Scientist: The target is a response regulatory domain-containing protein from Caulobacterales, with this sequence: MKPPSKVMIVEDEALVAMMVEDMLGDLGCEVAGSFGAVDDALAWLDSGQPAPDGAVLDVNIGGEMVFPVAEALREQGVPFVFATGYGDLPRRGFENVEVLAKPINVGALRQAIDKFRAG

The starting minibinder is: MSLIERLLEKLKNAPKAYYYASMIANVIREGQRGEDVELLVRRLERWRAQLKKELAEADPGDVRRREDLRDLIGLLEEYLAEVAQ

Structure prediction before any mutation:
């Protein structure tokens, strides 16, 4: 039995984070960490912890954009997807990153996570 | 029109609350097909508790947000009462 994928979450809405954690559990994943602020996510990535297998990043975190976290993940070779609300768009430099429309459903999340393994 | 559908229509101009209602609706639909009603109930109870915390912390002057939170809590309470049958 292979170990479950460890997925990082960045989402400032606690309810949405709880829902994403539940969906990841349904998919057999573990939550590597769940962060409501860009600085907390960055500190965790810089803490010497093993890199996550992938990440789900809400684009807008309480008025901050998640892009510094996306840059850090890219530098560590960690795959990720954005989750966007209606009207949110990823900034330039991330045009090729998969975007999951909110409300996130488990099927879309499954497909995104499967791509983390395939590279 | 179901309670979920009526709430989604009410919230269509409140994007954050609409998103919460849509996520809840999706989970309820999937849980109705799922194997473990007790797990679904525990999740909905956790979510209700989180929404109640947010309502308690909400700015008393933010009437729209407080109303939206009450509507979302009501949705969860109606569904939890329904599955208890």
């Amino acid at each position: 039995m292979k170990p479950p994928s460890k997925v990082m979450i960045v989402e400032d809405e606690a309810l949405v984070a709880m829902m994403v954690e539940d969906m990841l559990g349904d998919l057999g994943c573990e939550v590597a960490g769940s962060f409501g602020a860009v600085d907390d996510a960055l500190a965790w990535l810089d803490s010497g912890q093993p890199a996550p297998d992938g990440a789900v990043l809400d684009v807008n975190i309480g008025g901050e954009m998640v892009f510094p976290v996306a840059e850090a993940l890219r530098e560590q070779g960690v795959p990720f997807v954005f989750a966007t609300g209606y009207g949110d768009l990823p900034r330039r430099g991330f045009e090729n990153v998969e975007v999951l429309a909110k409300p996130i459903n488990v099927g879309a999340l499954r497909q995104a996570i499967d791509k983390f393994r395939a590279g | 029109m179901s309670l979920i559908e009526r709430l989604l229509e009410k919230l269509k101009n409140a994007p954050k609350a609409y998103y919460y209602a849509s996520m809840i609706a999706n989970v309820i639909r999937e849980g109705q097909r799922g194997e473990d009603v007790e797990l679904l109930v525990r999740r909905l109870e956790r979510w209700r508790a989180q929404l109640k915390k947010e309502l308690a912390e909400a700015d008393p002057g933010d009437v729209r947000r407080r109303e939206d939170l009450r509507d979302l809590i009501g949705l969860l309470e109606e569904y939890l009462a329904e599955v208890a049958q």

Colleague: Every structure and outcome here is a computed prediction, with nothing measured in a lab.

Scientist: The first trial is M23F, in the binder's second helix. How does it fare?

Colleague: It ranks about level with the start, which remains our template, the best design so far. The binder's methionine rests against target M19, M23 and P103, and phenylalanine meets the same residues. This hydrophobic patch seems to accept either side chain.

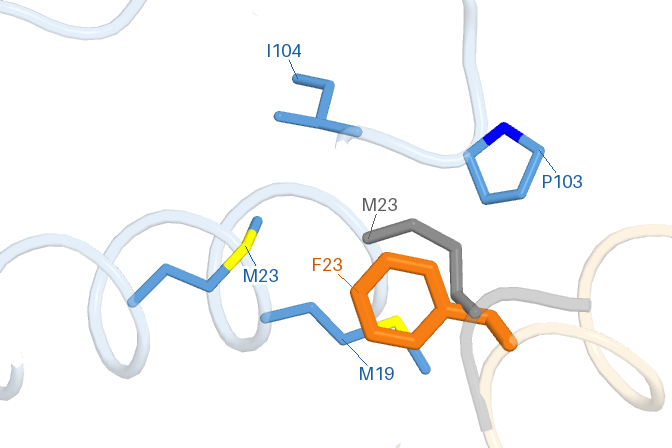
Binder mutation M23F, with the old side chain gray, the new one orange, and target M19, M23, P103 and I104 blue. Here and below, any dashes link polar atoms that lie close in one sampled model; the description keeps to bonds found in a majority of the models.

Scientist: What about E30F, further along that helix?

Colleague: Predicted stability is essentially unchanged, so the template stays. Glutamate has no lasting contact with the target, whereas the ring reaches target D26 and V106. Elsewhere, binder V27 meets target M23 and binder W47 settles against target D22, while binder K16 stops packing against target E13. The added contacts bring no net benefit.

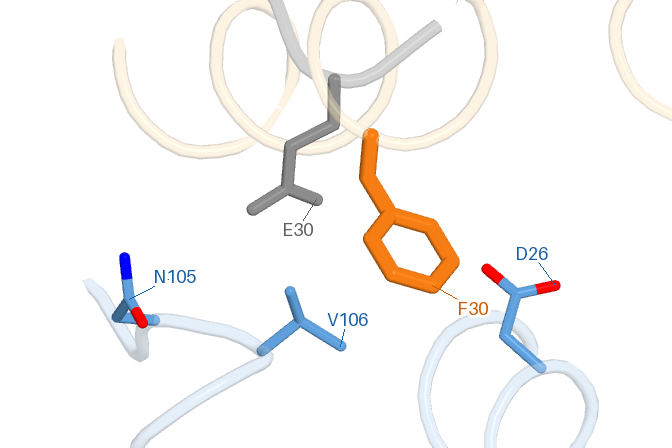
Binder mutation E30F beside target D26, N105 and V106.

Scientist: In the binder's third helix, what does R46A do?

Colleague: It ranks about the same and is not kept. Arginine lies against target M18 and forms a salt bridge with target D22. Alanine loses the bridge and only grazes M18, while binder M23 picks up target V16. That bridge appears dispensable, perhaps because binder R43 also pairs with D22.

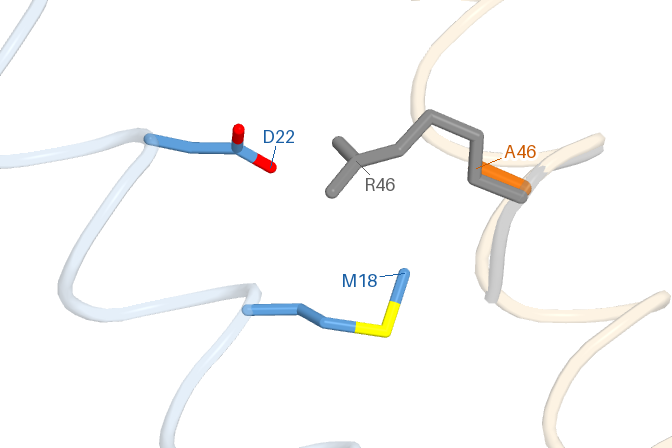
Binder mutation R46A with target M18 and D22.

Scientist: And R46K at the same position?

Colleague: The ranking hardly moves, so R46 stays. Lysine is also long and positively charged, and it preserves both the contact with target M18 and the salt bridge to target D22.

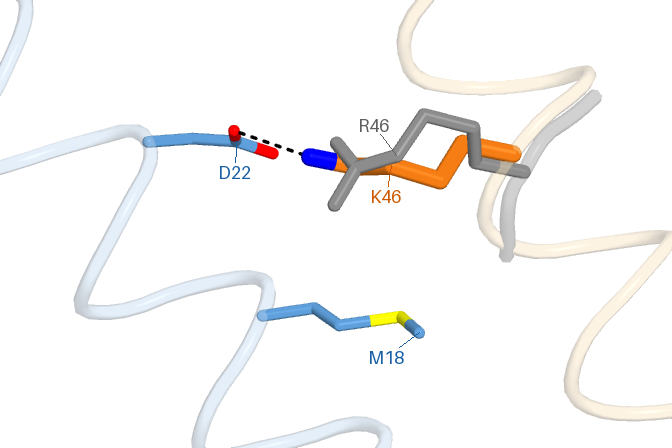
Binder mutation R46K with target M18 and D22.

Scientist: Back in the second helix, how does Y19F compare?

Colleague: It comes out level with the template and is set aside. The binder's tyrosine touches target V16, K102 and P103. Without the hydroxyl, the ring keeps only P103, which suggests that the other contacts contribute little here.

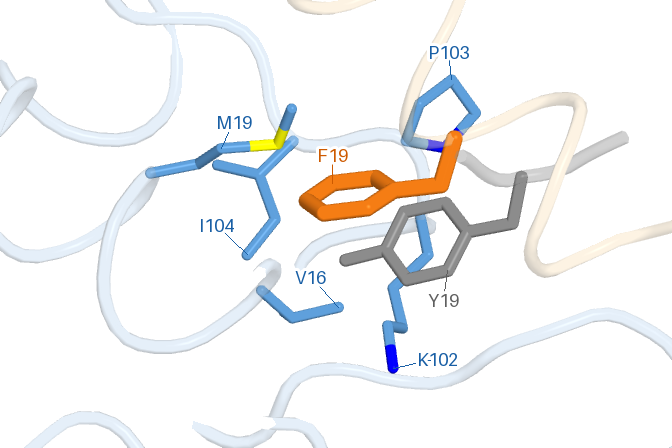
Binder mutation Y19F among target V16, M19, K102, P103 and I104.

Scientist: Suppose K16Y and Y19V are made together in that helix.

Colleague: The pair is predicted to leave stability much as it is, and neither is carried forward. Binder K16 has a salt bridge to target E13, which the new tyrosine merely brushes. Valine at binder position 19 gives up target V16, K102 and P103 and finds no regular partner. The contacts don't explain why these losses cost so little.

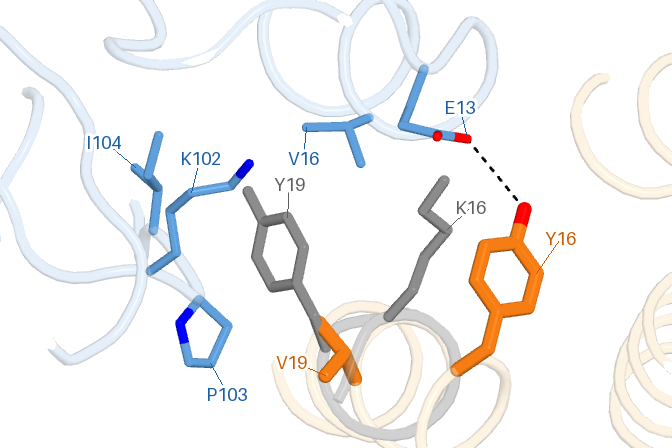
Binder mutations K16Y and Y19V with target E13, V16, K102, P103 and I104.

Scientist: What happens with Y20K, also in the second helix?

Colleague: It is predicted to stabilize the complex greatly, and it becomes the template. Tyrosine hydrogen bonds to target E13 and lies along target E13, L15 and V16. Lysine keeps that packing and forms a salt bridge with E13. Binder K16 gives up its own bridge and packing there, and binder Y19 gains a contact with target G85. Lysine probably suits this spot because its carbon chain can cover the hydrophobic residues while its charged tip meets the acidic one.

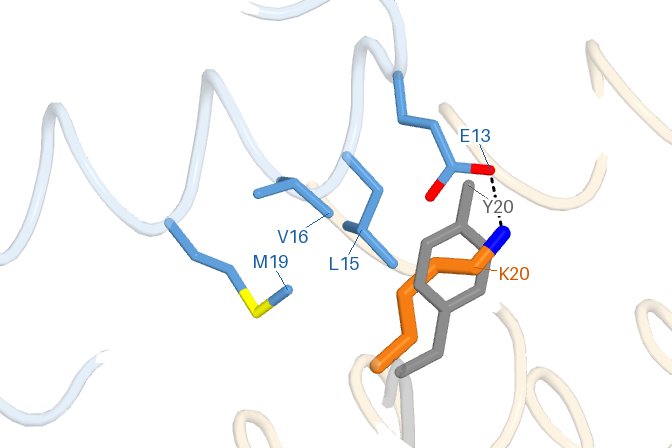
Binder mutation Y20K with target E13, L15, V16 and M19.

Scientist: With K20 in the binder, what does Q50L do in the third helix?

Colleague: It ranks alongside the new template, so glutamine stays. Both side chains sit against target A14, L15 and M18. Making this contact more hydrophobic brings no predicted advantage.

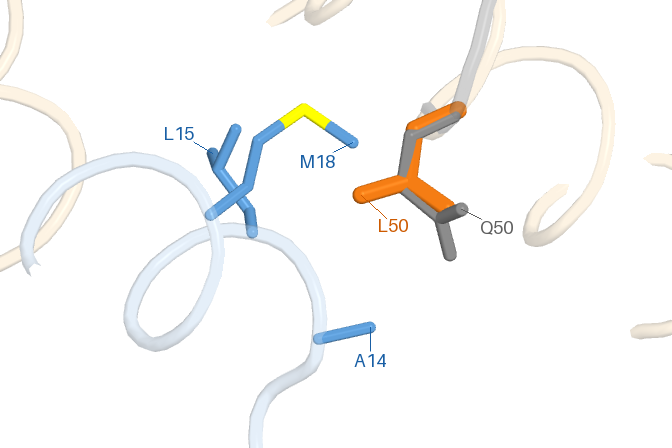
Binder mutation Q50L next to target A14, L15 and M18.

Scientist: How about R46E, one turn earlier?

Colleague: That ranks far lower and is dropped. The salt bridge to target D22 disappears, and glutamate scarcely reaches target M18. Alanine gives up the same contacts without penalty, though on the earlier template, so the likelier cause is repulsion from placing a negative charge near D22.

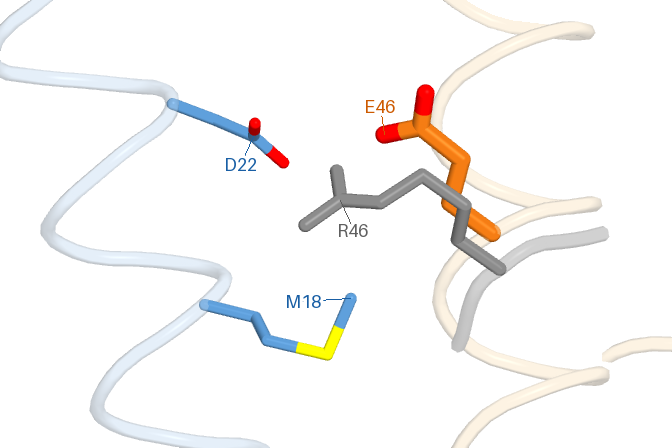
Binder mutation R46E with target M18 and D22.

Scientist: And the neighboring mutation, W47Y?

Colleague: It ranks higher and joins Y20K in the template. Like tryptophan, tyrosine nestles against target L15, M18 and M19 and hydrogen bonds to target D22. The smaller ring may fit better, or its hydroxyl may offer better bonding geometry, but the partners are the same and don't settle the reason.

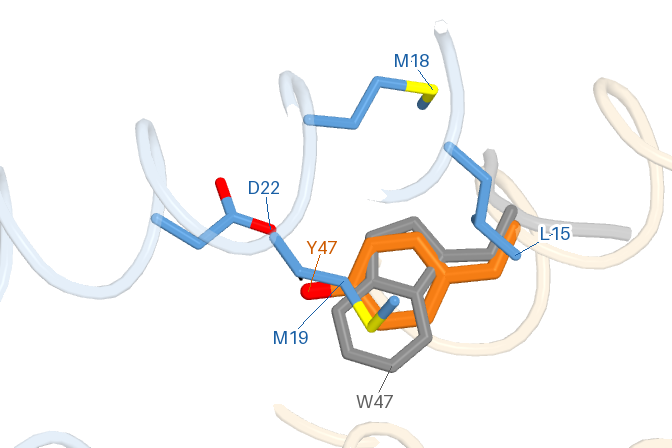
Binder mutation W47Y with target L15, M18, M19 and D22.

Scientist: What does L51W do, a turn further along the third helix?

Colleague: It is predicted to destabilize the complex severely, so leucine stays. Either residue touches target L15, but with tryptophan present, binder K20 loses its own contact with L15. The bulky ring plausibly crowds a spot where both binder helices meet the target.

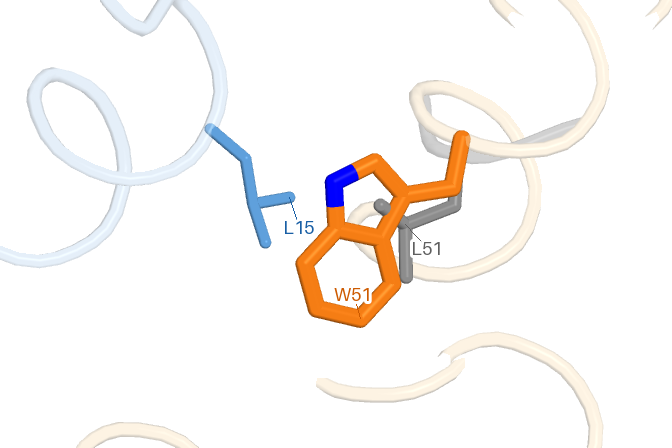
Binder mutation L51W beside target L15.

Scientist: The next trial combines Y19R in the second helix with R43Y in the third. What is the result?

Colleague: The variant ranks far below the template and is discarded. Arginine at binder position 19 holds none of tyrosine's contacts with target V16, K102 and P103. Tyrosine at binder position 43 lies against target M19 and D22, but cannot replace arginine's salt bridges to target D22 and D26. The binder shifts, its K20 leaving target V16 and its Q50 leaving target A14. The lost bridges are a reasonable suspect, although this trial cannot separate the mutations.

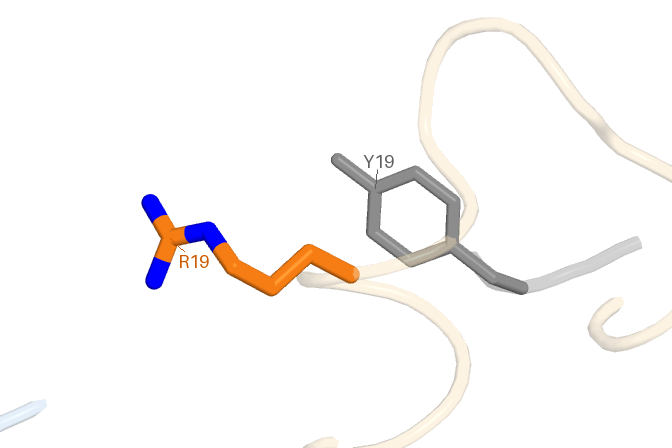
Binder mutation Y19R, with the old binder overlaid on the new pose and no target residue near enough to draw.

Scientist: What about S22V with E30R, both in the second helix?

Colleague: Together they are predicted to stabilize the complex, and both enter the template. Valine touches target P103 as serine does, but offers the proline ring a more hydrophobic surface. At binder position 30, a glutamate with no consistent partner becomes an arginine that forms a salt bridge with target D26. Either change could help, and neither is tested alone.

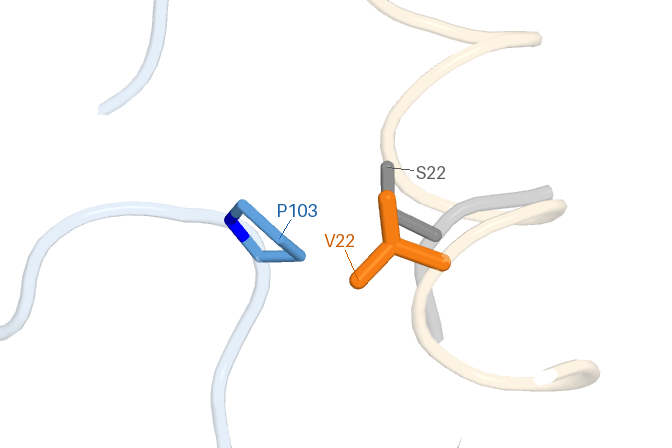
Binder mutation S22V beside target P103.

Scientist: Staying in that helix, how do Y19E and M23Y fare as a pair?

Colleague: There is no appreciable change in rank, and the template stands. Glutamate keeps binder Y19's contacts with target K102 and P103, adds target V16, and forms a salt bridge with K102. Binder M23 touches target V16 and M19 in this template, whereas tyrosine covers target M19, M23, P103 and I104 and hydrogen bonds to the I104 backbone. Binder Y18 also reaches target P103, while binder Q50 loses target A14. An interface can look richer without ranking higher.

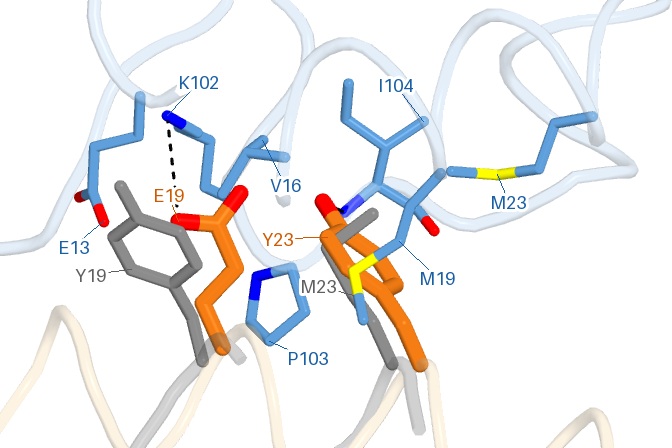
Binder mutations Y19E and M23Y among target E13, V16, M19, M23, K102, P103 and I104.

Scientist: What does K16D do, near the beginning of the second helix?

Colleague: A large destabilization of the complex is predicted, so lysine is retained. In this template binder K16 only skims target E13, and aspartate makes no persistent contact, so lost packing explains little. Tyrosine is tolerated here in the earlier paired trial, which points toward the negative charge. It may repel E13 or compete with it for binder K20.

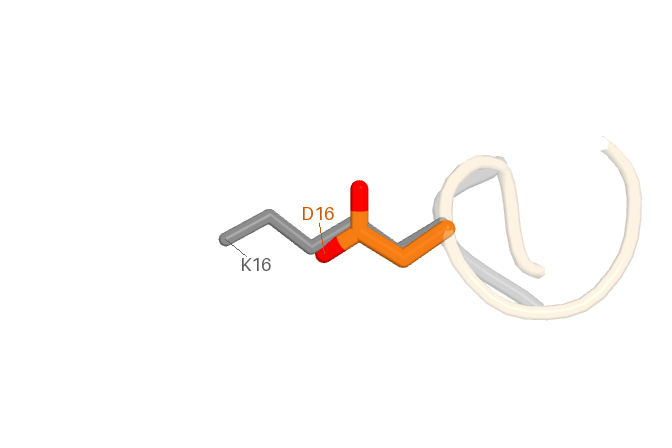
Binder mutation K16D, with the old binder overlaid on the new pose and no target residue within drawing range.

Scientist: And R43N on its own, in the third helix?

Colleague: It ranks much lower and is not adopted. Asparagine touches target M19 and D22 and hydrogen bonds to D22, but the salt bridges to target D22 and D26 are gone. The binder moves, pulling its K20 off target L15 and V16 and its V22 off target P103. This suggests that arginine's reach and charge help hold the whole binder in position.

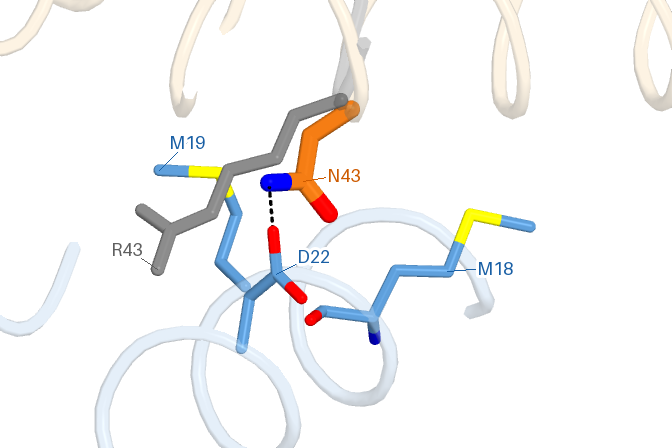
Binder mutation R43N with target M18, M19 and D22, the old binder overlaid on the new pose.

Scientist: How does P15M, early in the second helix, compare?

Colleague: It ties roughly with the template, which keeps its proline. Both residues lean on Y86 in a target loop, and the longer, more flexible methionine finds no additional partner.

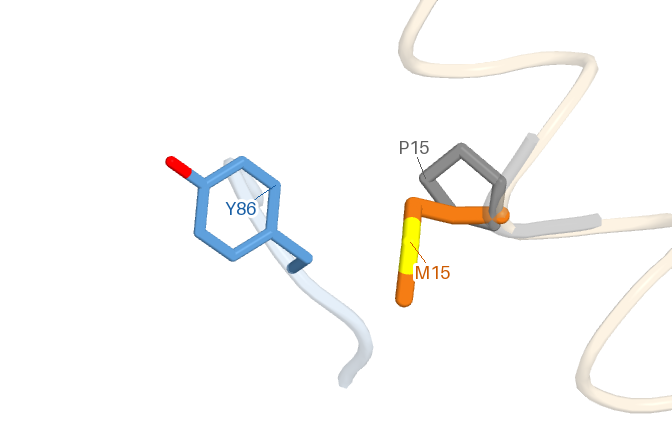
Binder mutation P15M beside target Y86.

Scientist: What happens when R43E and L51E are combined in the third helix?

Colleague: They are predicted to destabilize the complex sharply, and neither is kept. In the template, binder R43 pairs with target D22 and D26, and binder L51 covers target L15. The variant cannot be placed reliably on the target, so its contacts are unknown. An acid facing acids and a charge facing leucine could both be unfavorable, but their shares can't be separated.

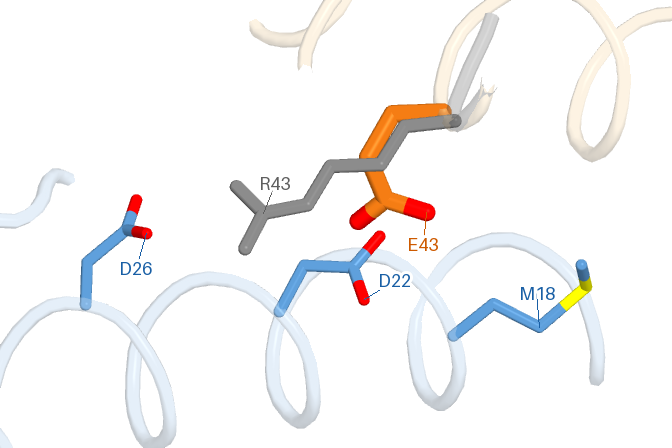
Binder mutation R43E with target M18, D22 and D26, the variant overlaid on the earlier design's pose.

Scientist: And R43H alone?

Colleague: It ranks far lower, so arginine stays. The binder's placement is too uncertain to assign histidine any contacts. Histidine is shorter than arginine and mostly uncharged at neutral pH, so it probably cannot sustain the salt bridges to target D22 and D26. That reading fits the tyrosine, asparagine and glutamate variants too.

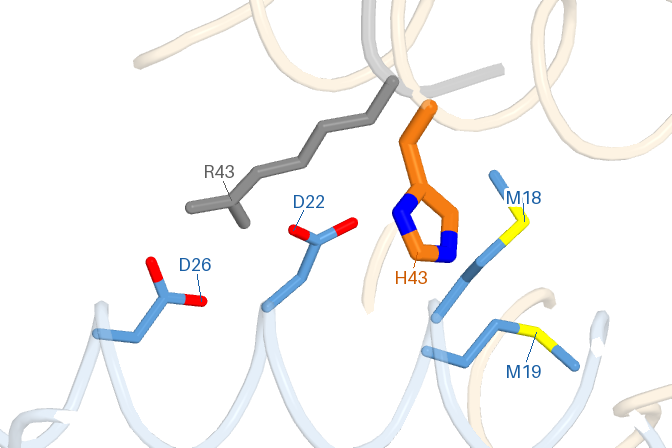
Binder mutation R43H with target M18, M19, D22 and D26, the variant overlaid on the earlier design's pose.

Scientist: Which design is best overall?

Colleague: The template carrying Y20K, S22V, E30R and W47Y. It ranks far higher than the start, and its interface is predicted with confidence. Its sequence is: MSLIERLLEKLKNAPKAYYKAVMIANVIRRGQRGEDVELLVRRLERYRAQLKKELAEADPGDVRRREDLRDLIGLLEEYLAEVAQ

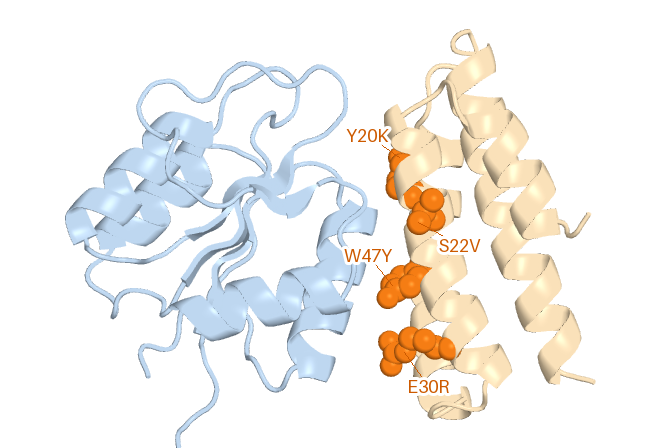
The whole final complex, with the target pale blue, the binder pale orange, and side chains that differ from the start as orange spheres.

Scientist: So what does this target want from a binder?

Colleague: The predictions favor covering the hydrophobic helix face at target L15, V16, M18 and M19, with positive charges meeting the acids at either end. Binder position 20 does best with lysine, pairing with target E13, and position 43 with arginine, pairing with target D22 and D26. Between them, tyrosine is preferred to tryptophan at binder position 47, and leucine suits position 51. Binder V22 and R30 are favored as a pair, facing target P103 and D26 respectively. Binder positions 15, 19, 23 and 50 accept some alternatives without gain.

The predictions disfavor replacing binder R43, putting a bulky ring at position 51, or placing an acid at position 16 or 46. Those last two positions can apparently spare their positive charge, but a negative one so near the target's acids is expected to weaken binding greatly.